# Side-chain changes in a minibinder against UPF0237 protein ENW53_05135

The target is UPF0237 protein ENW53_05135, or possibly one domain of it: MSAKELAVITVMGRDRPGLVAGISRVLAENEVNIEDISQTILQDMFSMILMVDISSCKVSFEDLDEALQQEGRRLGVKILMQHKKIFDFMHRI

The starting minibinder has this sequence: DDAVARFRRRLQRREDRLVRRRARDPRYRRKFREGLELILEFFFALARRLLGREDDAEDADRIVRRLLRAVERQIAVYERFFDLVERADERERR

Folding the sequences together gives this model.
């Protein structure tokens, strides 16, 4: 049994087809499981927050973040990912 | 105008309380504020769009209630993440 490794992903921008599908595809391709999700669509605006488990992710946090940023640029939305290990790294330095 | 201002003030008070709860570790507070401000800026922009054309006070109040429910749901997920991370960090330091 592996311990969970949590991150939170914030997605904000103009609503369009394929937002959830695109973000979910990047997560699935990198073996990232969604633990919790909340989204709001009002008029032409989209906001989504995901808590994810990256314990099975085979790429680095930086590579996963870059993959999400590339998908965000393709979809026209802003993405911010925050991860526990960044806090631990900053703590030790 | 008036409804947007009320919405902004309620969220600013909420933000102040949420950020203050992270006072034990300034790095968690800083990171928490970073994401929280992104969430709040989105909803401020949305409130301006939805309420800026609304002259009916009853309809404006309805829109404000919808916005508050939506933002609180997203804050709840965001808060839960930081609560879990802070608790895990505290256990590892023992």
């Amino acid at each position: 049994m592996s311990a969970k490794e949590l991150a939170v992903i914030t997605v904000m921008g103009r609503d369009r087809p394929g937002l959830v599908a695109g973000i979910s595809r990047v997560l699935a391709e990198n073996e990232v499981n969604i633990e919790d999700i909340s989204q709001t669509i009002l008029q032409d605006m989209f906001s989504m927050i995901l808590m994810v488990d990256i314990s099975s992710c085979k790429v680095s946090f930086e590579d996963l973040d870059e993959a999400l940023q590339q998908e965000g640029r393709r979809l026209g939305v802003k993405i911010l990912m925050q991860h526990k290990k960044i806090f631990d790294f900053m703590h030790r330095i | 105008d008036d409804a947007v201002a009320r919405f902004r003030r309620r969220l600013q008070r909420r933000e102040d309380r949420l950020v203050r709860r992270r006072a034990r570790d300034p790095r968690y507070r800083r990171k928490f504020r970073e994401g929280l401000e992104l969430i709040l800026e989105f909803f401020f922009a949305l409130a301006r769009r939805l309420l800026g054309r609304e002259d009916d006070a009853e309809d404006a109040d309805r829109i404000v209630r919808r916005l508050l429910r939506a933002v609180e749901r997203q804050i709840a997920v965001y808060e839960r993440f930081f609560d879990l991370v802070e608790r895990a960090d505290e256990r590892e330091r023992r």

All structures and outcomes described here were predicted by computation, and none was measured in an experiment.

Variant 1. The starting design served as the template, the best design so far against which a variant is compared. Its third helix received glutamine in place of Tyr78 and tryptophan in place of Phe81. Tyr78 had touched target Val8 and hydrogen-bonded to target Gln82, while Phe81 had nestled among the target's Leu6, Ala7, Val8, Met51 and His83. The modelled interaction became much weaker, and the template was kept. No reliable arrangement of the complex emerged. Glutamine gives up an aromatic surface and tryptophan may crowd a site that fits phenylalanine, but the two effects could not be separated.

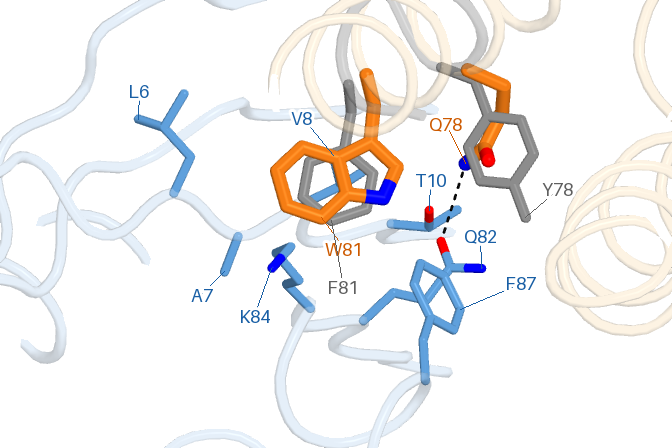
Glutamine in place of Tyr78 and tryptophan in place of Phe81 near target Leu6, Val8 and Gln82, with old side chains gray, new ones orange and target residues blue. Here and below, any dashes link polar atoms that lie close in one sampled model; only those that persist from model to model count as bonds in the text.

Variant 2. Tyrosine was put in place of both Asp25 and Phe42, and leucine in place of Phe81. Asp25, in a loop, had only grazed target His91. Phe42, on the second helix, had rested against the target's Met12, Met45, Phe46 and Ser47, and Phe81 had occupied the site around target Val8 and Met51. The calculation strongly disfavored this variant, which was set aside. Its placement on the target was uncertain. Altering two well-embedded phenylalanines at once may have disturbed the nonpolar packing of both helices.

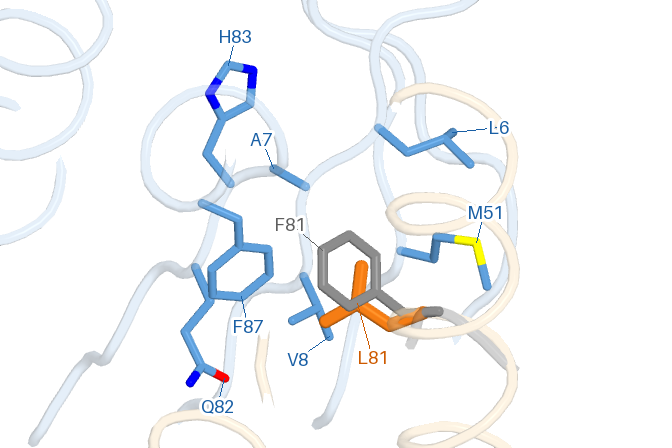
Leucine in place of Phe81, with the variant laid onto the earlier design's pose, near target Leu6, Val8, Met51 and His83.

Variant 3. The only change was valine in place of Phe81, the ring that lay across the target strands bearing Leu6, Val8 and Met51. It was predicted to be highly deleterious and was not retained. No dependable binding geometry was found, but here the loss could be assigned to one position. Valine is hydrophobic, yet it is short and poorly suited to helices, so greasiness alone was evidently insufficient. The site probably needed the size and flat shape of phenylalanine.

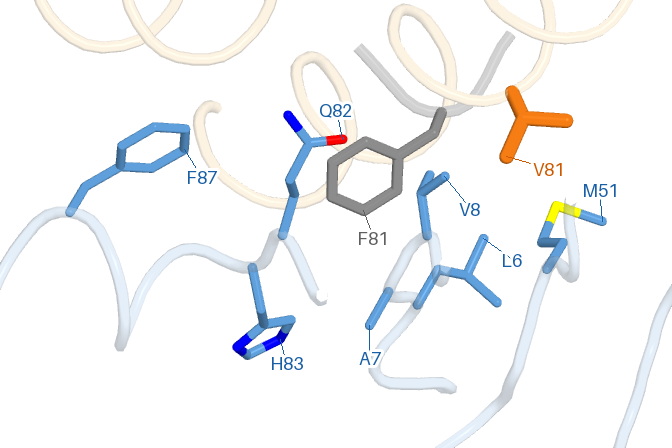
Valine in place of Phe81, near target Leu6, Val8, Met51 and His83.

Variant 4. Valine in place of Phe81 was combined with arginine in place of Glu92. The glutamate, late in the third helix, had formed a salt bridge with target Lys84 while lying close to the like charge of target Asp88. By the score, the variant was far inferior to the template, which remained. The complex again could not be modelled with confidence. Valine alone had already caused a large loss, so the result showed only that reversing the charge did not rescue it.

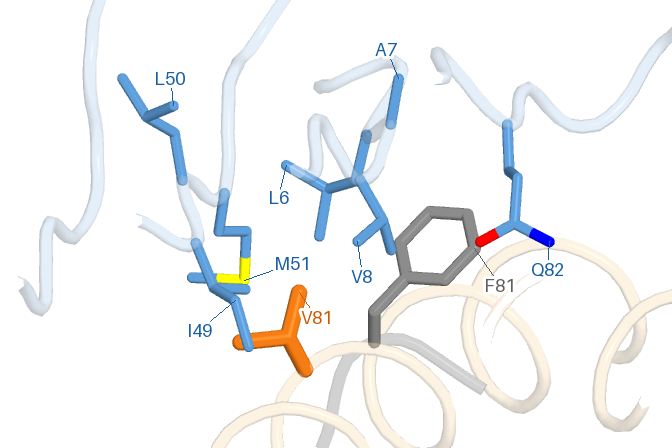
Valine in place of Phe81, near target Val8, Ile49, Leu50 and Met51.

Variant 5. This variant carried glutamate in place of Arg27, valine in place of Leu50 and serine in place of Arg73. Arg27 had touched and hydrogen-bonded to the target's Met90 and His91. Leu50 had leaned on target Gln43, and Arg73 had brushed target Ser38 and Thr40. The changes were predicted to be neutral overall, and the template stayed. Glu27 kept only the contact with target Met90, Val50 touched target Leu42 and Gln43, and Ser73 hydrogen-bonded to target Ser38. Binder Leu67 also reached target Leu42. Either the hydrogen bonds of Arg27 mattered little or the gains offset their loss.

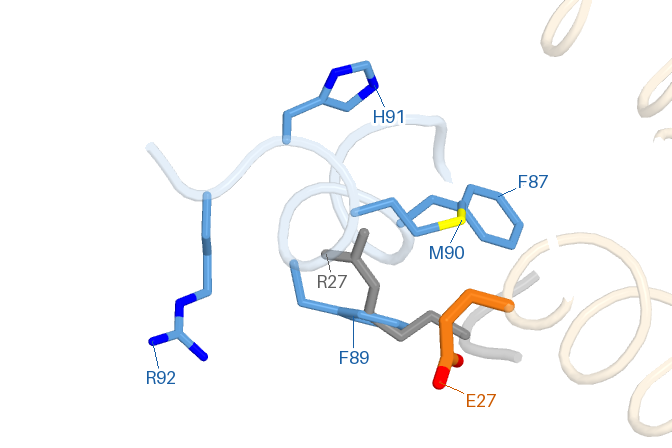
Glutamate in place of Arg27, near target Phe87, Met90 and His91.

Variant 6. Tryptophan was introduced in place of both Leu50 and Arg80. Leu50 had adjoined target Gln43, while Arg80 had paired with target Asp36 and lain against target Met51. The modelled interaction weakened sharply, and both changes were dropped. No trustworthy model of the contacts was obtained. Losing a salt bridge and forcing in bulky rings were both plausible causes.

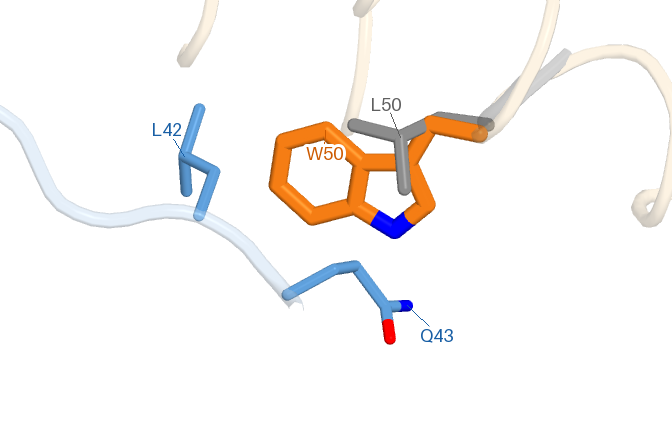
Tryptophan in place of Leu50, with the variant laid onto the earlier design's pose, near target Leu42 and Gln43.

Variant 7. Leucine was tested in place of Phe82, a third-helix residue that had rested against target Phe87. The calculation disfavored the change, leaving the template as it was. The binder's position became uncertain. A branched leucine may have been unable either to reproduce the contact between the rings or to find another partner.

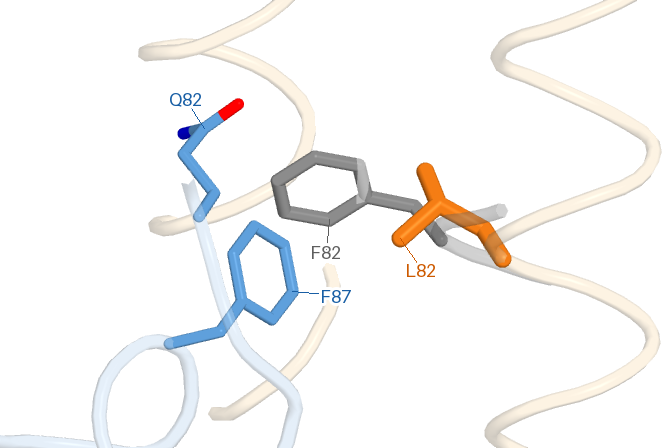
Leucine in place of Phe82, near target Gln82 and Phe87.

Variant 8. The second helix received leucine in place of Phe42, whose ring had met the target's Met12, Met45, Phe46 and Ser47. This variant was inferior by the score and went no further. Its contacts could not be established. Methionine side chains fit well against aromatic rings, and the smaller leucine probably covered this patch less completely.

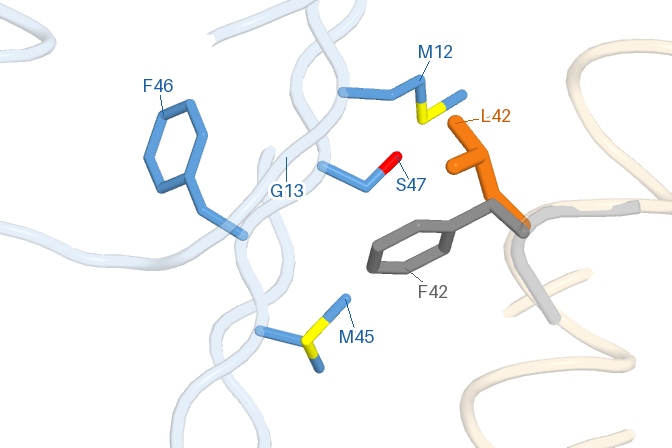
Leucine in place of Phe42, with the variant laid onto the earlier design's pose, near target Met12, Met45, Phe46 and Ser47.

Variant 9. Tyrosine was put in place of both Phe82 and Val85. Each had touched target Phe87, and Val85 had also met target Lys84. The pair was predicted to be deleterious, so the template was unchanged. The calculation did not settle on a credible complex. Two large rings about a helical turn apart may have crowded the facing target helix, although either could have been responsible.

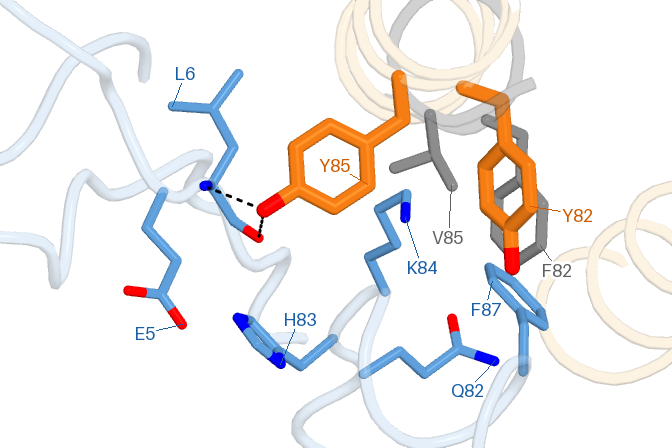
Tyrosine in place of both Phe82 and Val85, near target Gln82, Lys84 and Phe87.

Variant 10. The third helix received methionine in place of Phe82, arginine in place of Leu84 and asparagine in place of Ala88. Phe82 had contacted target Phe87, Leu84 had lain on target Leu6 and Met51, and Ala88 had skimmed target Lys84. The modelled interaction became stronger, and this variant became the template. The binder shifted, bringing Met82 against target Val8 and Gln82. Arg84 preserved the leucine's contacts, presumably through its long aliphatic stem. Asn88 touched target Leu6 and hydrogen-bonded to the backbone of target Lys4. Elsewhere, Gln74 gained a hydrogen bond to target Thr40, Val77 reached target Ser38 and Phe81 reached target Asp36, while Arg27 left target Met90 and His91. Flexible methionine may have suited a fit that leucine and tyrosine did not, but no change could be credited individually.

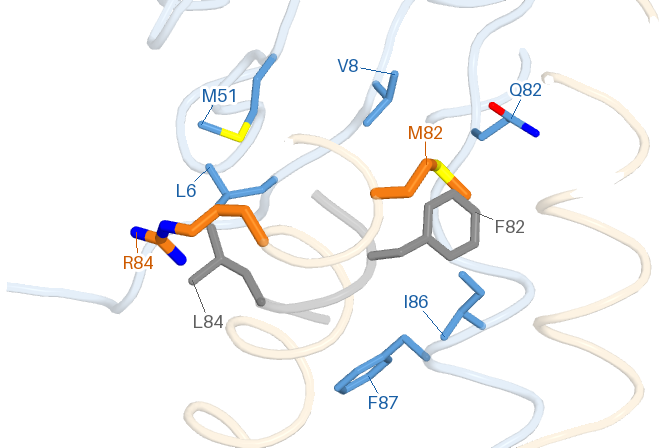
Methionine in place of Phe82 and arginine in place of Leu84, near target Leu6, Val8, Met51 and Gln82.

Variant 11. The new template's second helix received methionine in place of Leu38 and leucine in place of Arg49. Leu38 had sat among the target's Thr10, Met12, Lys78 and Leu80. Arg49 had touched target Met45 and formed a salt bridge with target Asp44, close to the like charge of target Arg14. The variant was disfavored by the calculation and discarded. Met38 retained only target Leu80, and Leu49 only target Met45. The binder moved, gaining some contacts but separating Phe81 from target Asp36 and Ile49. Both the poorer packing and the missing salt bridge could have contributed.

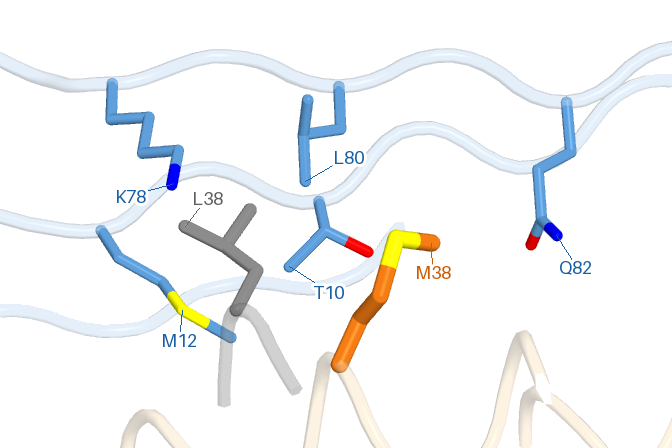
Methionine in place of Leu38, near target Thr10, Met12, Lys78 and Leu80.

Variant 12. Tryptophan in place of Leu38 was paired with arginine in place of Glu92. Leu38 had filled the site between target Thr10, Met12, Lys78 and Leu80, whereas Glu92 now only brushed target Ala3, Lys4 and Glu5. A weaker interaction was predicted, and the template was retained. Trp38 touched target Met12 and Leu80 but missed the leucine's other partners. Arg92 paired with target Asp88 but approached the positive target Lys84. As the binder shifted, Lys31 lost its backbone hydrogen bond to target Gln82. Together with the preceding variant, this suggested that leucine fitted position 38 particularly well, though neither variant tested that position alone.

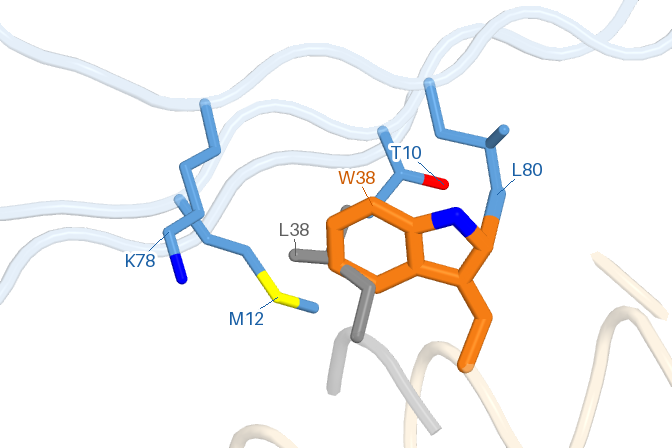
Tryptophan in place of Leu38, near target Thr10, Met12, Lys78 and Leu80.

Variant 13. Isoleucine was tried in place of Arg27, a second-helix residue that had no persistent target contact in this template. The score was essentially unchanged, and the arginine was kept. Ile27 likewise found no lasting partner. A shift brought binder Leu50 and Leu67 against target Leu42 but drew Leu38 away from target Thr10 and Lys78. Position 27 appeared tolerant, in keeping with the earlier variant that carried glutamate there.

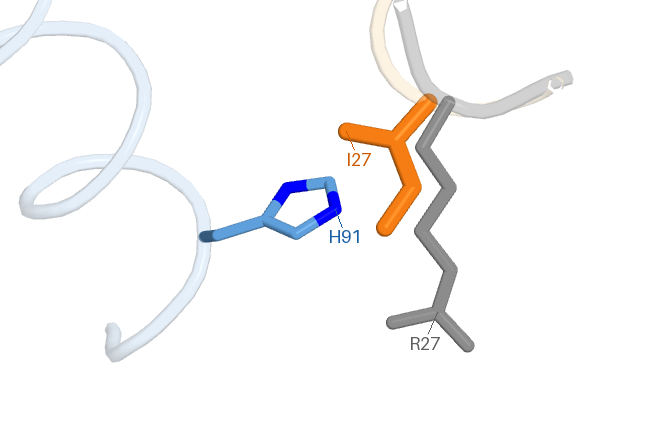
Isoleucine in place of Arg27, with the old binder laid onto the new pose, near target His91.

Variant 14. Tyrosine was put in place of both Lys31 and Phe43 on the second helix. Lys31 had touched target His83 and made a backbone hydrogen bond to target Gln82, while Phe43 had only grazed target Leu42. This variant was superior by the score and was adopted as the template. Tyr31 kept the backbone bond, lay against the target's Gln82, His83 and Ile86, and added a hydrogen bond to the backbone of target His83. Tyr43 made only glancing contact with target Thr40 and Ser47. The contacts pointed to Tyr31, which offered both a broad ring and a polar group where a target strand leads into a helix, but its effect was not isolated.

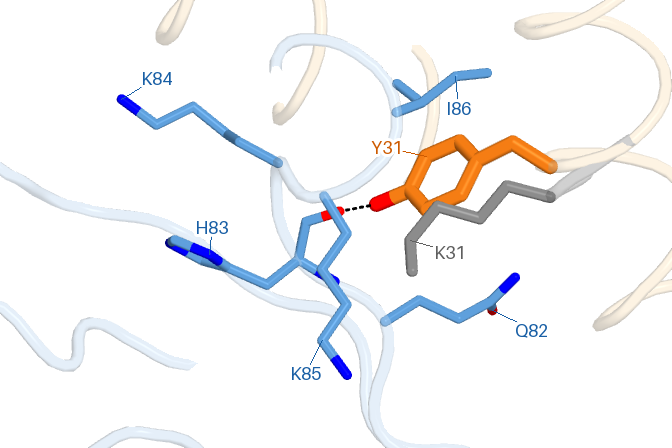
Tyrosine in place of Lys31, near target Gln82, His83 and Ile86.

Variant 15. The second helix received glutamine in place of Glu34, which had rested against target Leu80. The change was predicted to be deleterious and was not carried forward. Gln34 hydrogen-bonded to target His91 instead, and the binder moved. Despite some new contacts along the third helix, Leu38 lost touch with target Lys78, and Glu41 lost its salt bridge to that lysine. The new hydrogen bond may have come at the expense of a better overall fit.

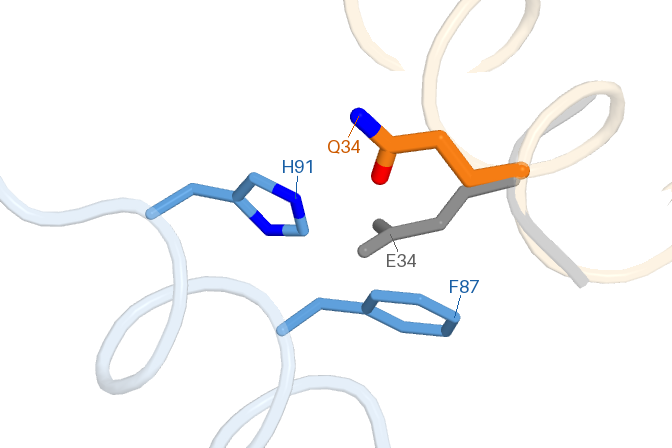
Glutamine in place of Glu34, with the old binder laid onto the new pose, near target Phe87 and His91.

Variant 16. Arginine was introduced in place of Gln74, a third-helix residue that had hydrogen-bonded to target Thr40 and Ser47. The calculation favored the change, and the variant became the template. Arg74 lay along target Ser38 and Thr40 and hydrogen-bonded to both the side chain and the backbone of target Ser38. Binder Ile39 moved from target Met12 to Thr10, while Tyr43 gained target Met12. Arginine formed no salt bridge, so its predicted benefit probably came from its reach and its hydrogen-bond donors, which suited this polar strand.

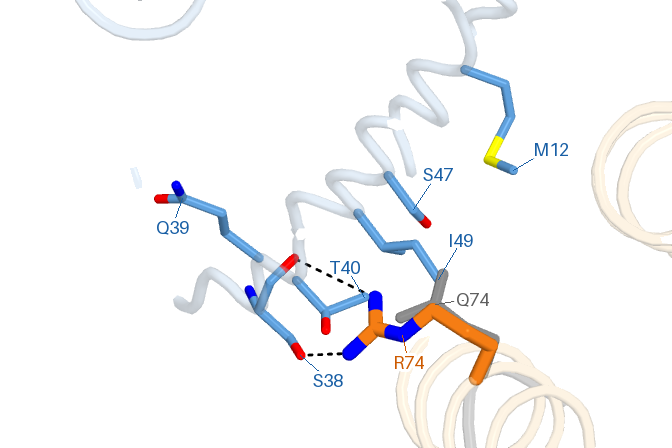
Arginine in place of Gln74, near target Ser38, Thr40 and Ser47.

Variant 16 was the best design overall, far superior to the start by the score and with a confidently predicted interface. It carried Tyr31, Tyr43, Arg74, Met82, Arg84 and Asn88 in this sequence: DDAVARFRRRLQRREDRLVRRRARDPRYRRYFREGLELILEFYFALARRLLGREDDAEDADRIVRRLLRAVERRIAVYERFMDRVERNDERERR

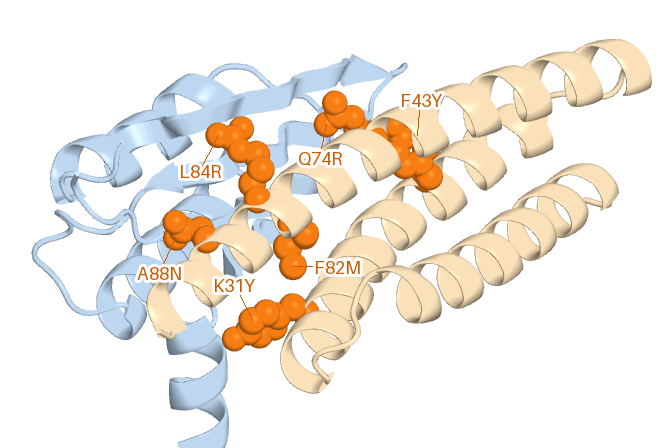
The whole final complex, with the target pale blue, the binder pale orange and the side chains that differ from the start shown as orange spheres.

For this target, the predictions favored a nonpolar core presented by the binder's second and third helices. The clearest preferences were for phenylalanine at position 81, over target Val8, Ile49 and Met51, and at position 42, against target Met12 and Met45. With less direct evidence, they favored leucine at 38, between target Thr10, Met12, Lys78 and Leu80, and Tyr78 and a flexible Met82 beside target Val8.

Around that core, the predictions favored side chains that both cover surface and make hydrogen bonds: Arg74 at target Ser38 and, as parts of combined changes, Tyr31 and Asn88 at the backbone of target His83 and Lys4, respectively. The final model also matched charges, pairing binder Arg80 and Arg84 with target Asp36, binder Arg49 with target Asp44 and binder Glu41 with target Lys78. Position 27 seemed permissive, although its arginine ended up paired with target Asp88. The calculations argued against shrinking either key phenylalanine, putting leucine at 82 or glutamine at 34, and they disfavored every variant that added a tryptophan.